Scientist: At the centre of this site is a target arginine that two binder helices reach from either side. The target is a DUF6538 domain-containing protein from Paracoccaceae, possibly a single domain of it: MKPILRGTTYHLRKRVPQRYRPVEPRDTVWISLHTDSEKVAKAKAPAAWSELVEAWEAKLFGKEADAEQFFEAAK

The starting design is a 72-residue minibinder: MKFSKKMSSNEIGDLAESEFYKHMANGGSAKEFQKLFDRDFLAVHPDLKGKDADPELVFQYEDMSDFIAENQ

Computed backbone of the complex, before any changes:
Amino acid sequence: MKPILRGTTYHLRKRVPQRYRPVEPRDTVWISLHTDSEKVAKAKAPAAWSELVEAWEAKLFGKEADAEQFFEAAK
Amino acid sequence: MKFSKKMSSNEIGDLAESEFYKHMANGGSAKEFQKLFDRDFLAVHPDLKGKDADPELVFQYEDMSDFIAENQ
């Protein structure tokens, strides 16, 4: 995972995996690593990506729960 | 897997993602899939190496390599 310098701050550029497209309207995302050090950015990158993936997973779980509530209400 | 020079990053990613999961479901390894991806991607984009490689092609390659490593 290779950080990219944008101005003075390193970022990750990531393609959105197919699984998360129902909850992520963008095709690619830029994730700030909040550092001007490439070494620090490389160290932070795995956790930053994991946090975003966890947020997408939580949104998918919430959509499933909402769909279940809808089916129950329609009975 | 069949790439073309016209495919966008999403089209490349979608095809390769689908093929990766089939490969893993058939008992293949991530390391084997990386070699297949490299073979097929470089067949259409042999100019990926070098100082003046299209930054978008470099992105497509590195993104998929990361995906393979992350999902083994």
């Amino acid at each position: 995972m290779k950080p990219i310098l944008r101005g003075t701050t390193y970022h990750l550029r990531k393609r959105v995996p197919q699984r998360y497209r129902p909850v992520e309207p963008r095709d690619t995302v830029w994730i700030s690593l909040h550092t001007d050090s490439e070494k620090v950015a490389k160290a932070k990158a795995p956790a930053a990506w994991s946090e975003l993936v966890e947020a997408w997973e939580a949104k998918l779980f919430g959509k499933e729960a909402d769909a279940e509530q809808f089916f129950e209400a329609a009975k | 897997m069949k790439f073309s020079k016209k495919m966008s990053s999403n089209e490349i990613g979608d095809l390769a993602e689908s093929e990766f999961y089939k490969h893993m479901a058939n008992g293949g390894s991530a390391k084997e899939f990386q070699k297949l991806f490299d073979r097929d991607f470089l067949a259409v984009h042999p100019d990926l190496k070098g100082k003046d490689a299209d930054p978008e092609l470099v992105f497509q390659y590195e993104d998929m390599s990361d995906f393979i490593a992350e999902n083994q």

Colleague: That arginine is the target's R15, on a strand with R13 and K14. Every structure and effect here is computed, and none has been checked by experiment. Each design is compared with the template, the best one so far.

Scientist: What about D to H at position 14 with E to W at position 17, both in the binder's first helix? D14 pairs with target R21 and contacts Q18. E17 pairs with target R15, rests on P17 and Q18, and hydrogen-bonds to the Q18 backbone.

Colleague: The pair is predicted to diminish binding sharply, leaving no reliable pose. Removing acids that face arginines probably costs their salt bridges.

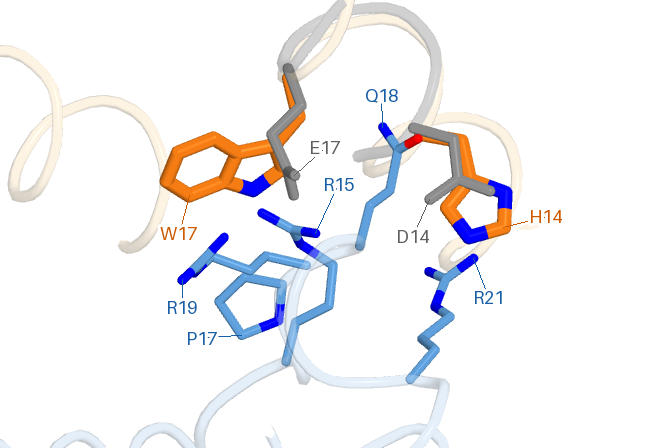
E to W at position 17 and D to H at position 14, overlaid on the template's pose near target R15, Q18 and R21, with old side chains gray, new ones orange and target residues blue. These views use one predicted model apiece and draw its polar contacts as dashes; the discussion ignores those that don't recur across predictions.

Scientist: And G to Q at position 13 with S to T at position 18? The old residues only graze target R15 and Q18, respectively.

Colleague: Predicted binding holds about level, so the template stays. Binder Q13 hydrogen-bonds to target R15 and the V16 backbone, but E17 and D63 lose their salt bridges to R15. The gains and losses may cancel.

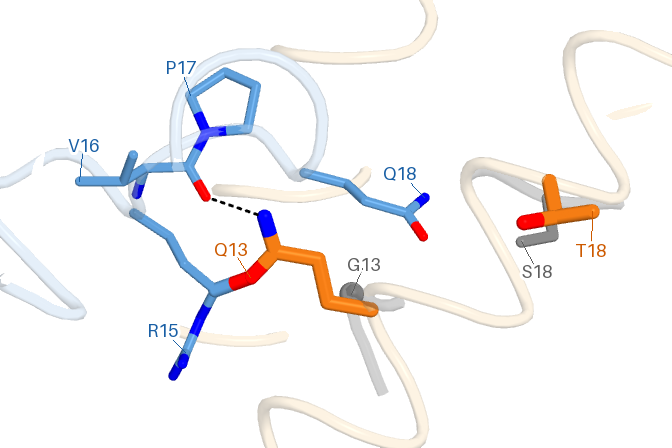
G to Q at position 13 and S to T at position 18, beside target R15, V16 and Q18.

Scientist: Take D to E at position 38 and E to D at position 56. D38, in the second helix, has no lasting target contact; E56, in the third, pairs with target R13.

Colleague: Little change is predicted, and neither edit is kept. The shorter D56 still reaches R13, so either acid seems to serve.

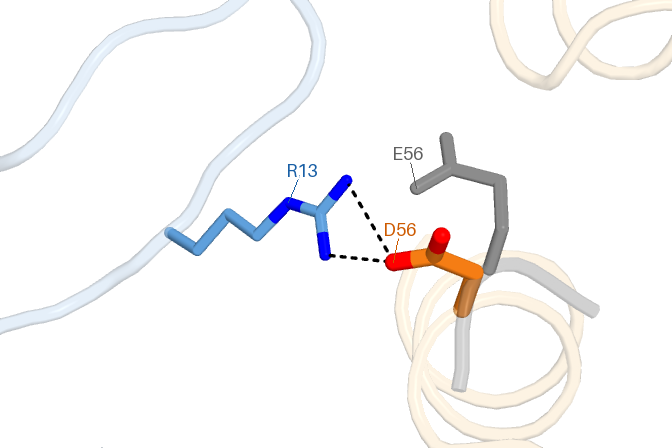
E to D at position 56, beside target R13.

Scientist: How about G to W at position 13, where glycine brushes target R15, and D to L at position 14, where the acid holds R21 and Q18?

Colleague: These are predicted to diminish binding greatly, and the pose becomes uncertain. Leucine cannot form a salt bridge, and tryptophan may crowd the site.

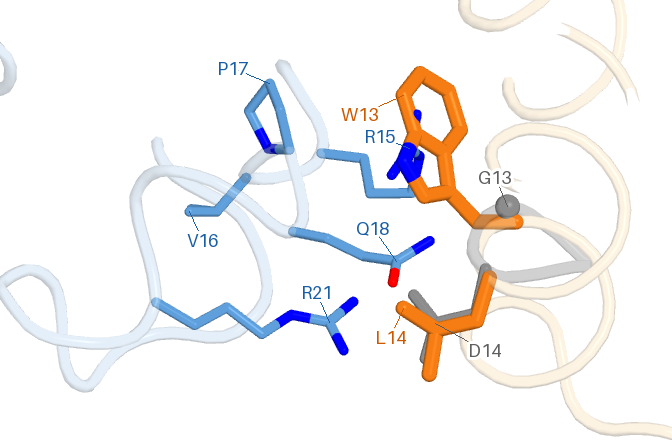
D to L at position 14 and G to W at position 13, overlaid on the template's pose near target R15, Q18 and R21.

Scientist: Then S to M at position 9 and F to Y at position 59? S9 skims target R15, while F59 lies against R13, K14, R15 and T28.

Colleague: This design is predicted to diminish binding. Binder M9 leans on target R15. Y59 hydrogen-bonds to the R13 and K14 backbone but keeps its packing only with R13. The hydroxyl may pull the ring from its seat, though the methionine could contribute to the loss.

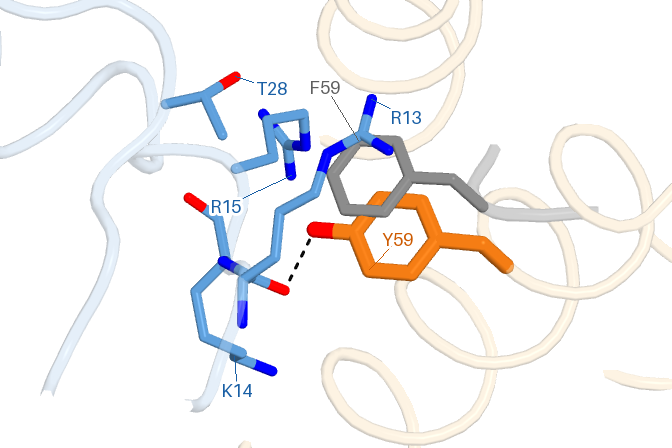
F to Y at position 59, among target R13, K14, R15 and T28.

Scientist: What of L to K at position 48, in a binder loop without steady target contact, and M to W at position 64, which just reaches target R15?

Colleague: A steep drop in binding is predicted, with no dependable pose. The old contacts don't explain it; the binder's own packing may suffer.

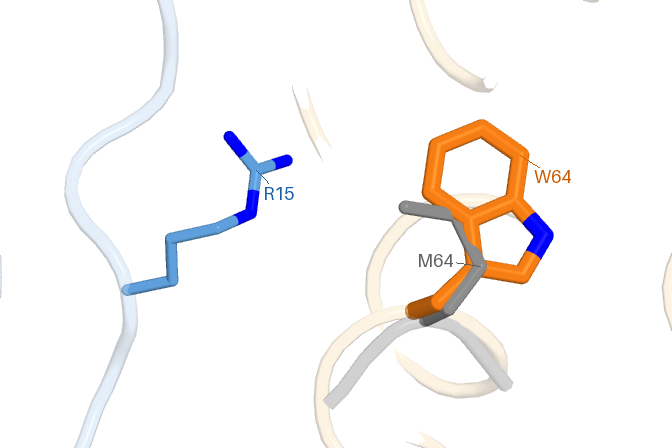
M to W at position 64, near target R15.

Scientist: Consider D to V at position 14, the partner of target R21, and F to L at position 59, the ring against the target strand.

Colleague: Together they are predicted to diminish binding severely, and no clear pose emerges. Valine drops the charge and leucine the flat aromatic face; either could be responsible.

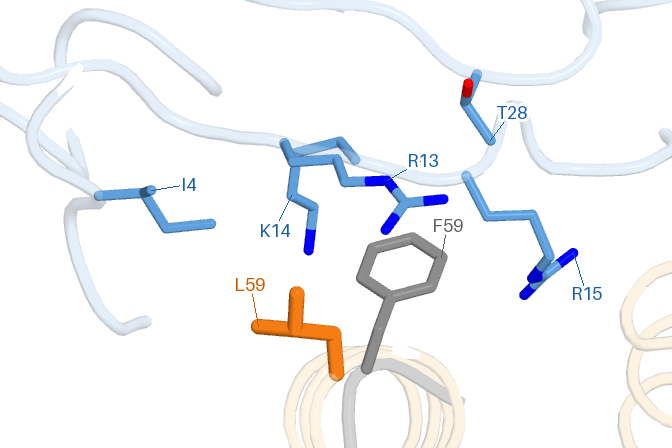
F to L at position 59, overlaid on the template's pose near target R13, K14, R15 and T28.

Scientist: And F to W at position 37 with M to F at position 64? F37 makes no steady target contact, and M64 grazes target R15.

Colleague: They are predicted to boost binding, and this becomes the template. Neither new ring adds a target contact. Elsewhere, binder D14 gains a salt bridge to target R15 and F67 settles on P17, while F59 leaves R15. The rings may adjust how the helices sit together.

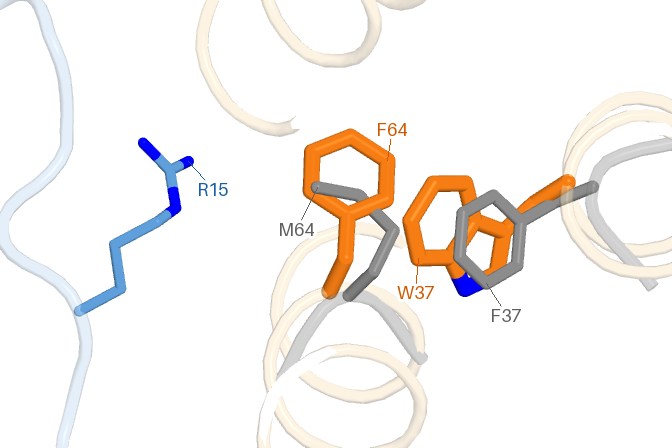
M to F at position 64 and F to W at position 37, with target R15.

Scientist: What about E to Q at position 17, which engages target R15, P17 and Q18, and F to Y at position 64, at the fringe of R15?

Colleague: Small as they are, these edits are predicted to diminish binding heavily, with no trustworthy pose. Glutamine keeps the shape without the charge, which suggests the salt bridge matters, but the added hydroxyl may also hurt.

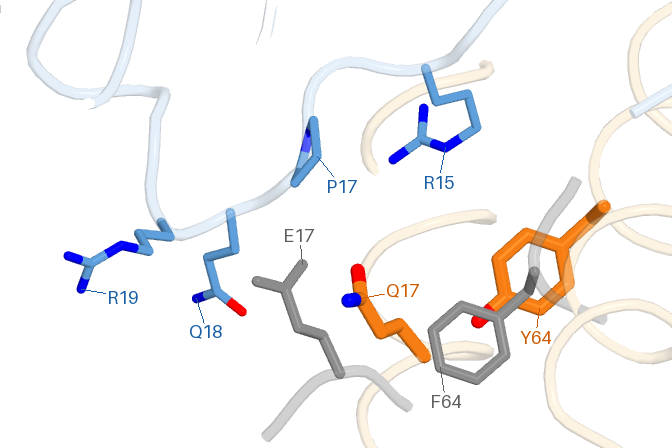
E to Q at position 17 and F to Y at position 64, near target R15, P17 and Q18.

Scientist: Suppose we take E to Q at position 56 and D to H at position 63. E56 pairs with target R13; D63 pairs with R15 and hydrogen-bonds to its backbone.

Colleague: Predicted binding falls a long way, and the pose is unresolved. The third helix probably needs negative charge opposite this basic strand.

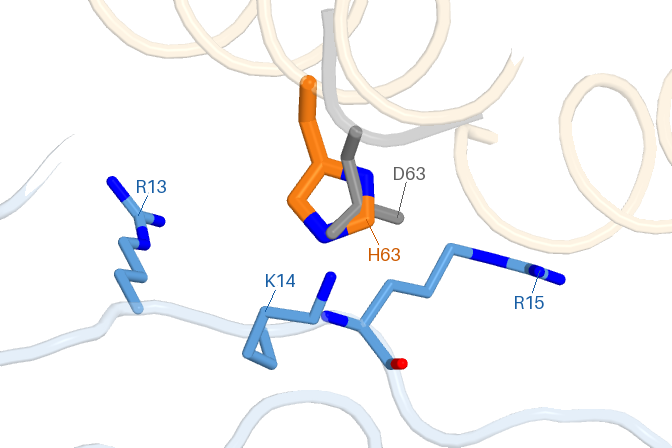
D to H at position 63, by target R13, K14 and R15.

Scientist: And E to N at position 17, the partner of target R15, with F to Y at position 59, now resting on R13, K14 and T28?

Colleague: The combination is predicted to diminish binding drastically, without a settled pose. Asparagine is shorter and neutral, which may add to any cost of the tyrosine.

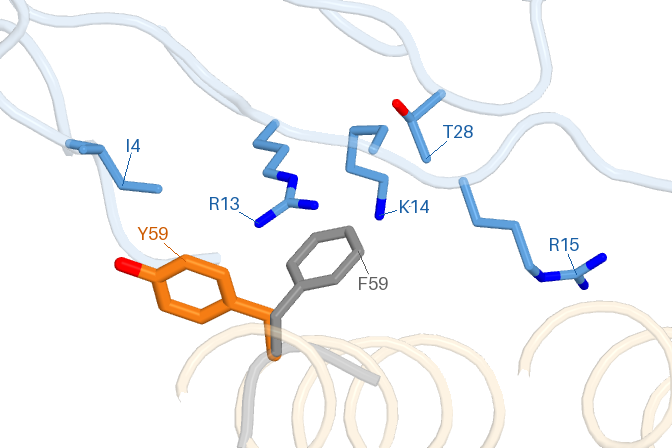
F to Y at position 59, overlaid on the template's pose near target R13, K14 and T28.

Scientist: How do S to T at position 18 and H to F at position 45 fare? In this template S18 hydrogen-bonds to target Q18, and H45, in a loop, has no steady target contact.

Colleague: The pair is predicted to boost binding and gives the new template. Binder T18 keeps the hydrogen bond, F45 stays off the target, and D14 stops packing against target Q18. The contacts don't account for the gain. Threonine also appeared in an earlier neutral design, so F45 may be helping, but neither edit is isolated.

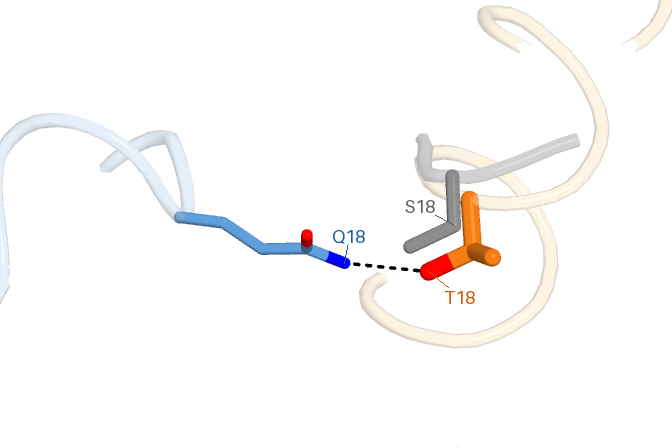
S to T at position 18, beside target Q18.

Scientist: What about G to A at position 13, by target R15, and F to M at position 59, against R13, K14 and T28?

Colleague: They are predicted to diminish binding markedly, and the placement is unreliable. Since position 13 has accepted glutamine, I suspect the lost ring, which flexible methionine may replace poorly.

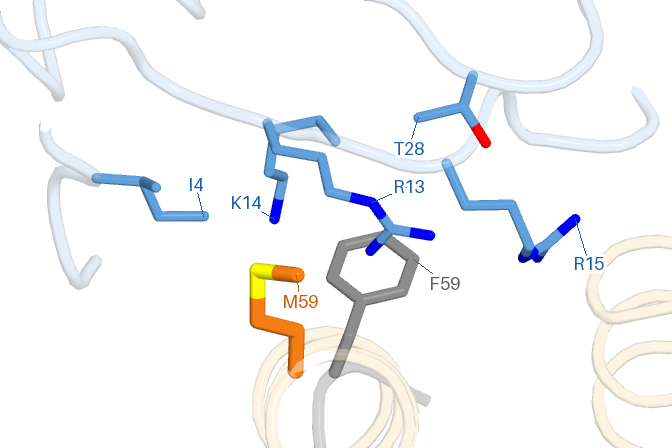
F to M at position 59, among target R13, K14 and T28.

Scientist: Take E to D at position 56 and E to D at position 70. E56 pairs with target R13; E70 pairs with K14 and hydrogen-bonds to W49.

Colleague: Binding is predicted to stay much the same, as does the template. D56 keeps its salt bridge, whereas D70 loses K14 and only brushes W49. Binder D63 picks up K14, perhaps compensating.

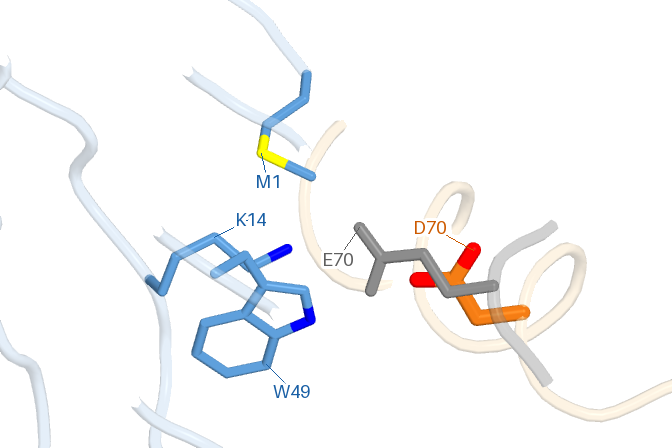
E to D at position 70, near target M1, K14 and W49.

Scientist: And G to E at position 13 with E to K at position 17? Glycine skims target R15, and E17 forms a salt bridge with it.

Colleague: This is predicted to diminish binding strongly, with no credible pose. Lysine probably repels the arginine, and an acid one helical turn away evidently doesn't make up for it.

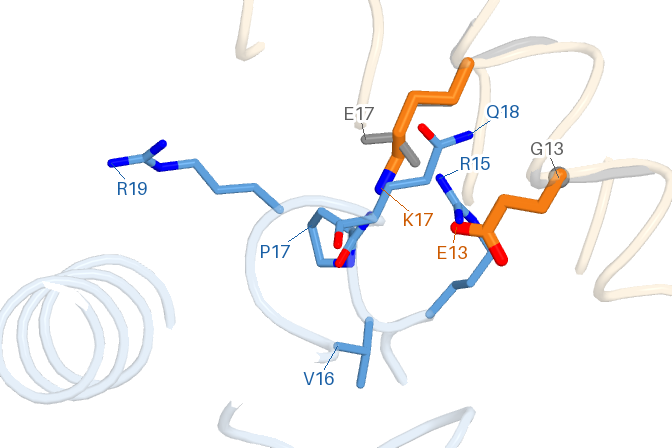
E to K at position 17 and G to E at position 13, overlaid on the template's pose near target R15, P17 and Q18.

Scientist: Then D to P at position 14 and E to M at position 17? Both acids now pair with target R15 and contact Q18, and D14 also holds R21.

Colleague: A large loss of binding is predicted, and the pose is indeterminate. Both charges disappear, and proline may also distort the helix.

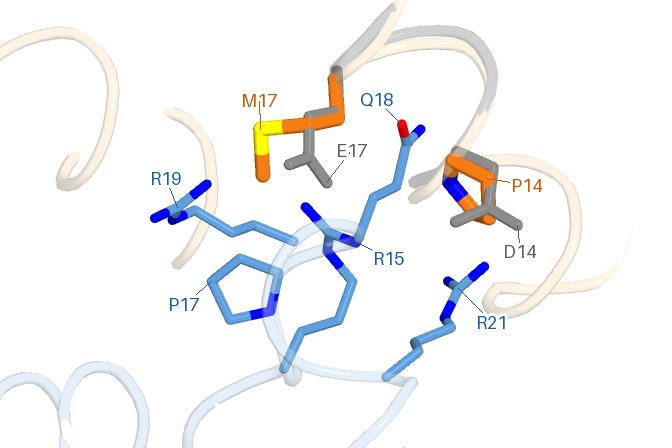
E to M at position 17 and D to P at position 14, overlaid on the template's pose near target R15, Q18 and R21.

Scientist: What of E to W at position 17 and D to Q at position 63? E17 pairs with target R15, while D63 lies against it and bonds to its backbone.

Colleague: These too are predicted to diminish binding greatly, leaving the pose in doubt. R15 loses an acid on each side, a likely cause.

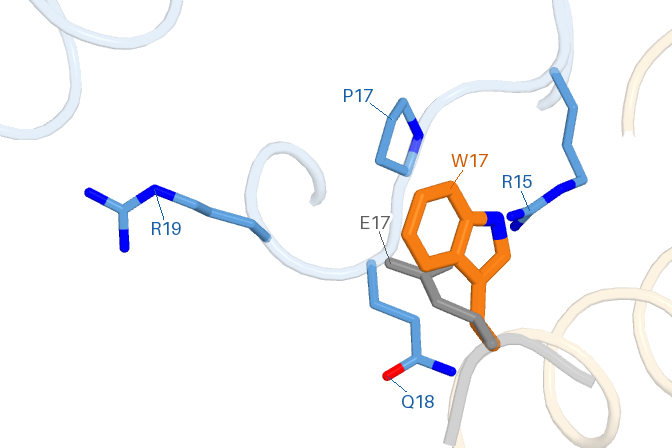
E to W at position 17, overlaid on the template's pose near target R15, P17 and Q18.

Scientist: Consider G to D at position 13, next to target R15, and F to T at position 59, which covers R13, K14 and T28.

Colleague: Modelled binding drops steeply, with no firm pose. Threonine is probably too small to cover that patch, and aspartate may disturb the nearby binder acids.

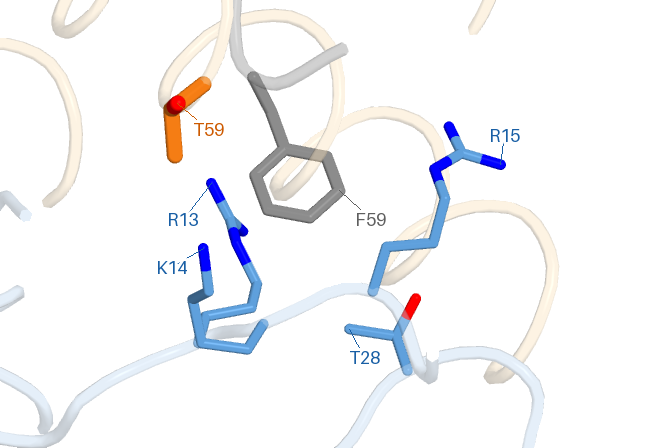
F to T at position 59, among target R13, K14 and T28.

Scientist: How about Q to V at position 60 and S to N at position 65? Both sit in the third helix without steady target contact.

Colleague: They are predicted to boost binding, and both are kept. Neither engages the target, but binder F59 regains target R15, and D63 forms salt bridges with K14 and R15. The helix may seat better as a result of these edits.

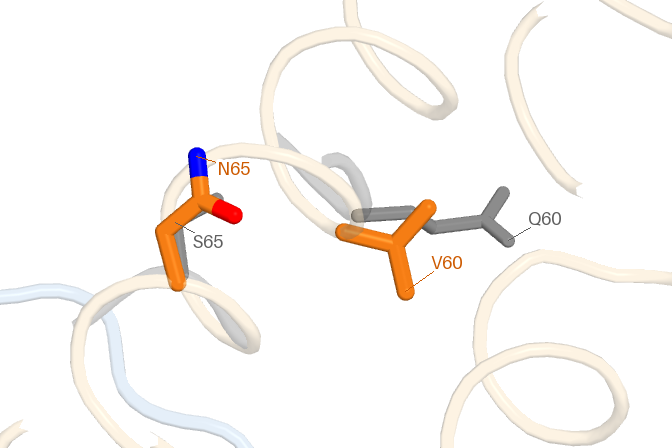
Q to V at position 60 and S to N at position 65, with no target residue close enough to show.

Scientist: Which design comes out best overall?

Colleague: That one, carrying T18, W37, F45, V60, F64 and N65. It is predicted to boost binding greatly over the start, with a confidently modelled interface: MKFSKKMSSNEIGDLAETEFYKHMANGGSAKEFQKLWDRDFLAVFPDLKGKDADPELVFVYEDFNDFIAENQ

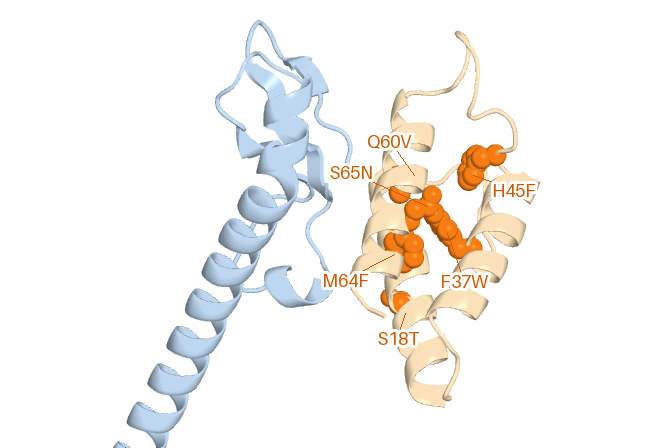
The final complex, with the target pale blue, the binder pale orange and side chains that differ from the start as orange spheres.

Scientist: So what does this target want from a binder?

Colleague: The predictions favor acids around its basic residues. Binder D14 pairs with target R15 and R21, E17 with R15, and D63 with K14 and R15. Position 56 takes either acid opposite target R13, and E70 reaches K14 and W49, though shortening it appears tolerable. They also favor phenylalanine at 59 across the target strand, with support from the T18 hydroxyl on target Q18 and F67 on P17.

Avoid removing the charge at binder positions 14, 17 or 63, or replacing F59. Every design doing so is predicted to diminish binding, although paired edits leave individual blame uncertain. The predicted gains come from keeping those residues and editing around them, mostly at positions with little or no target contact.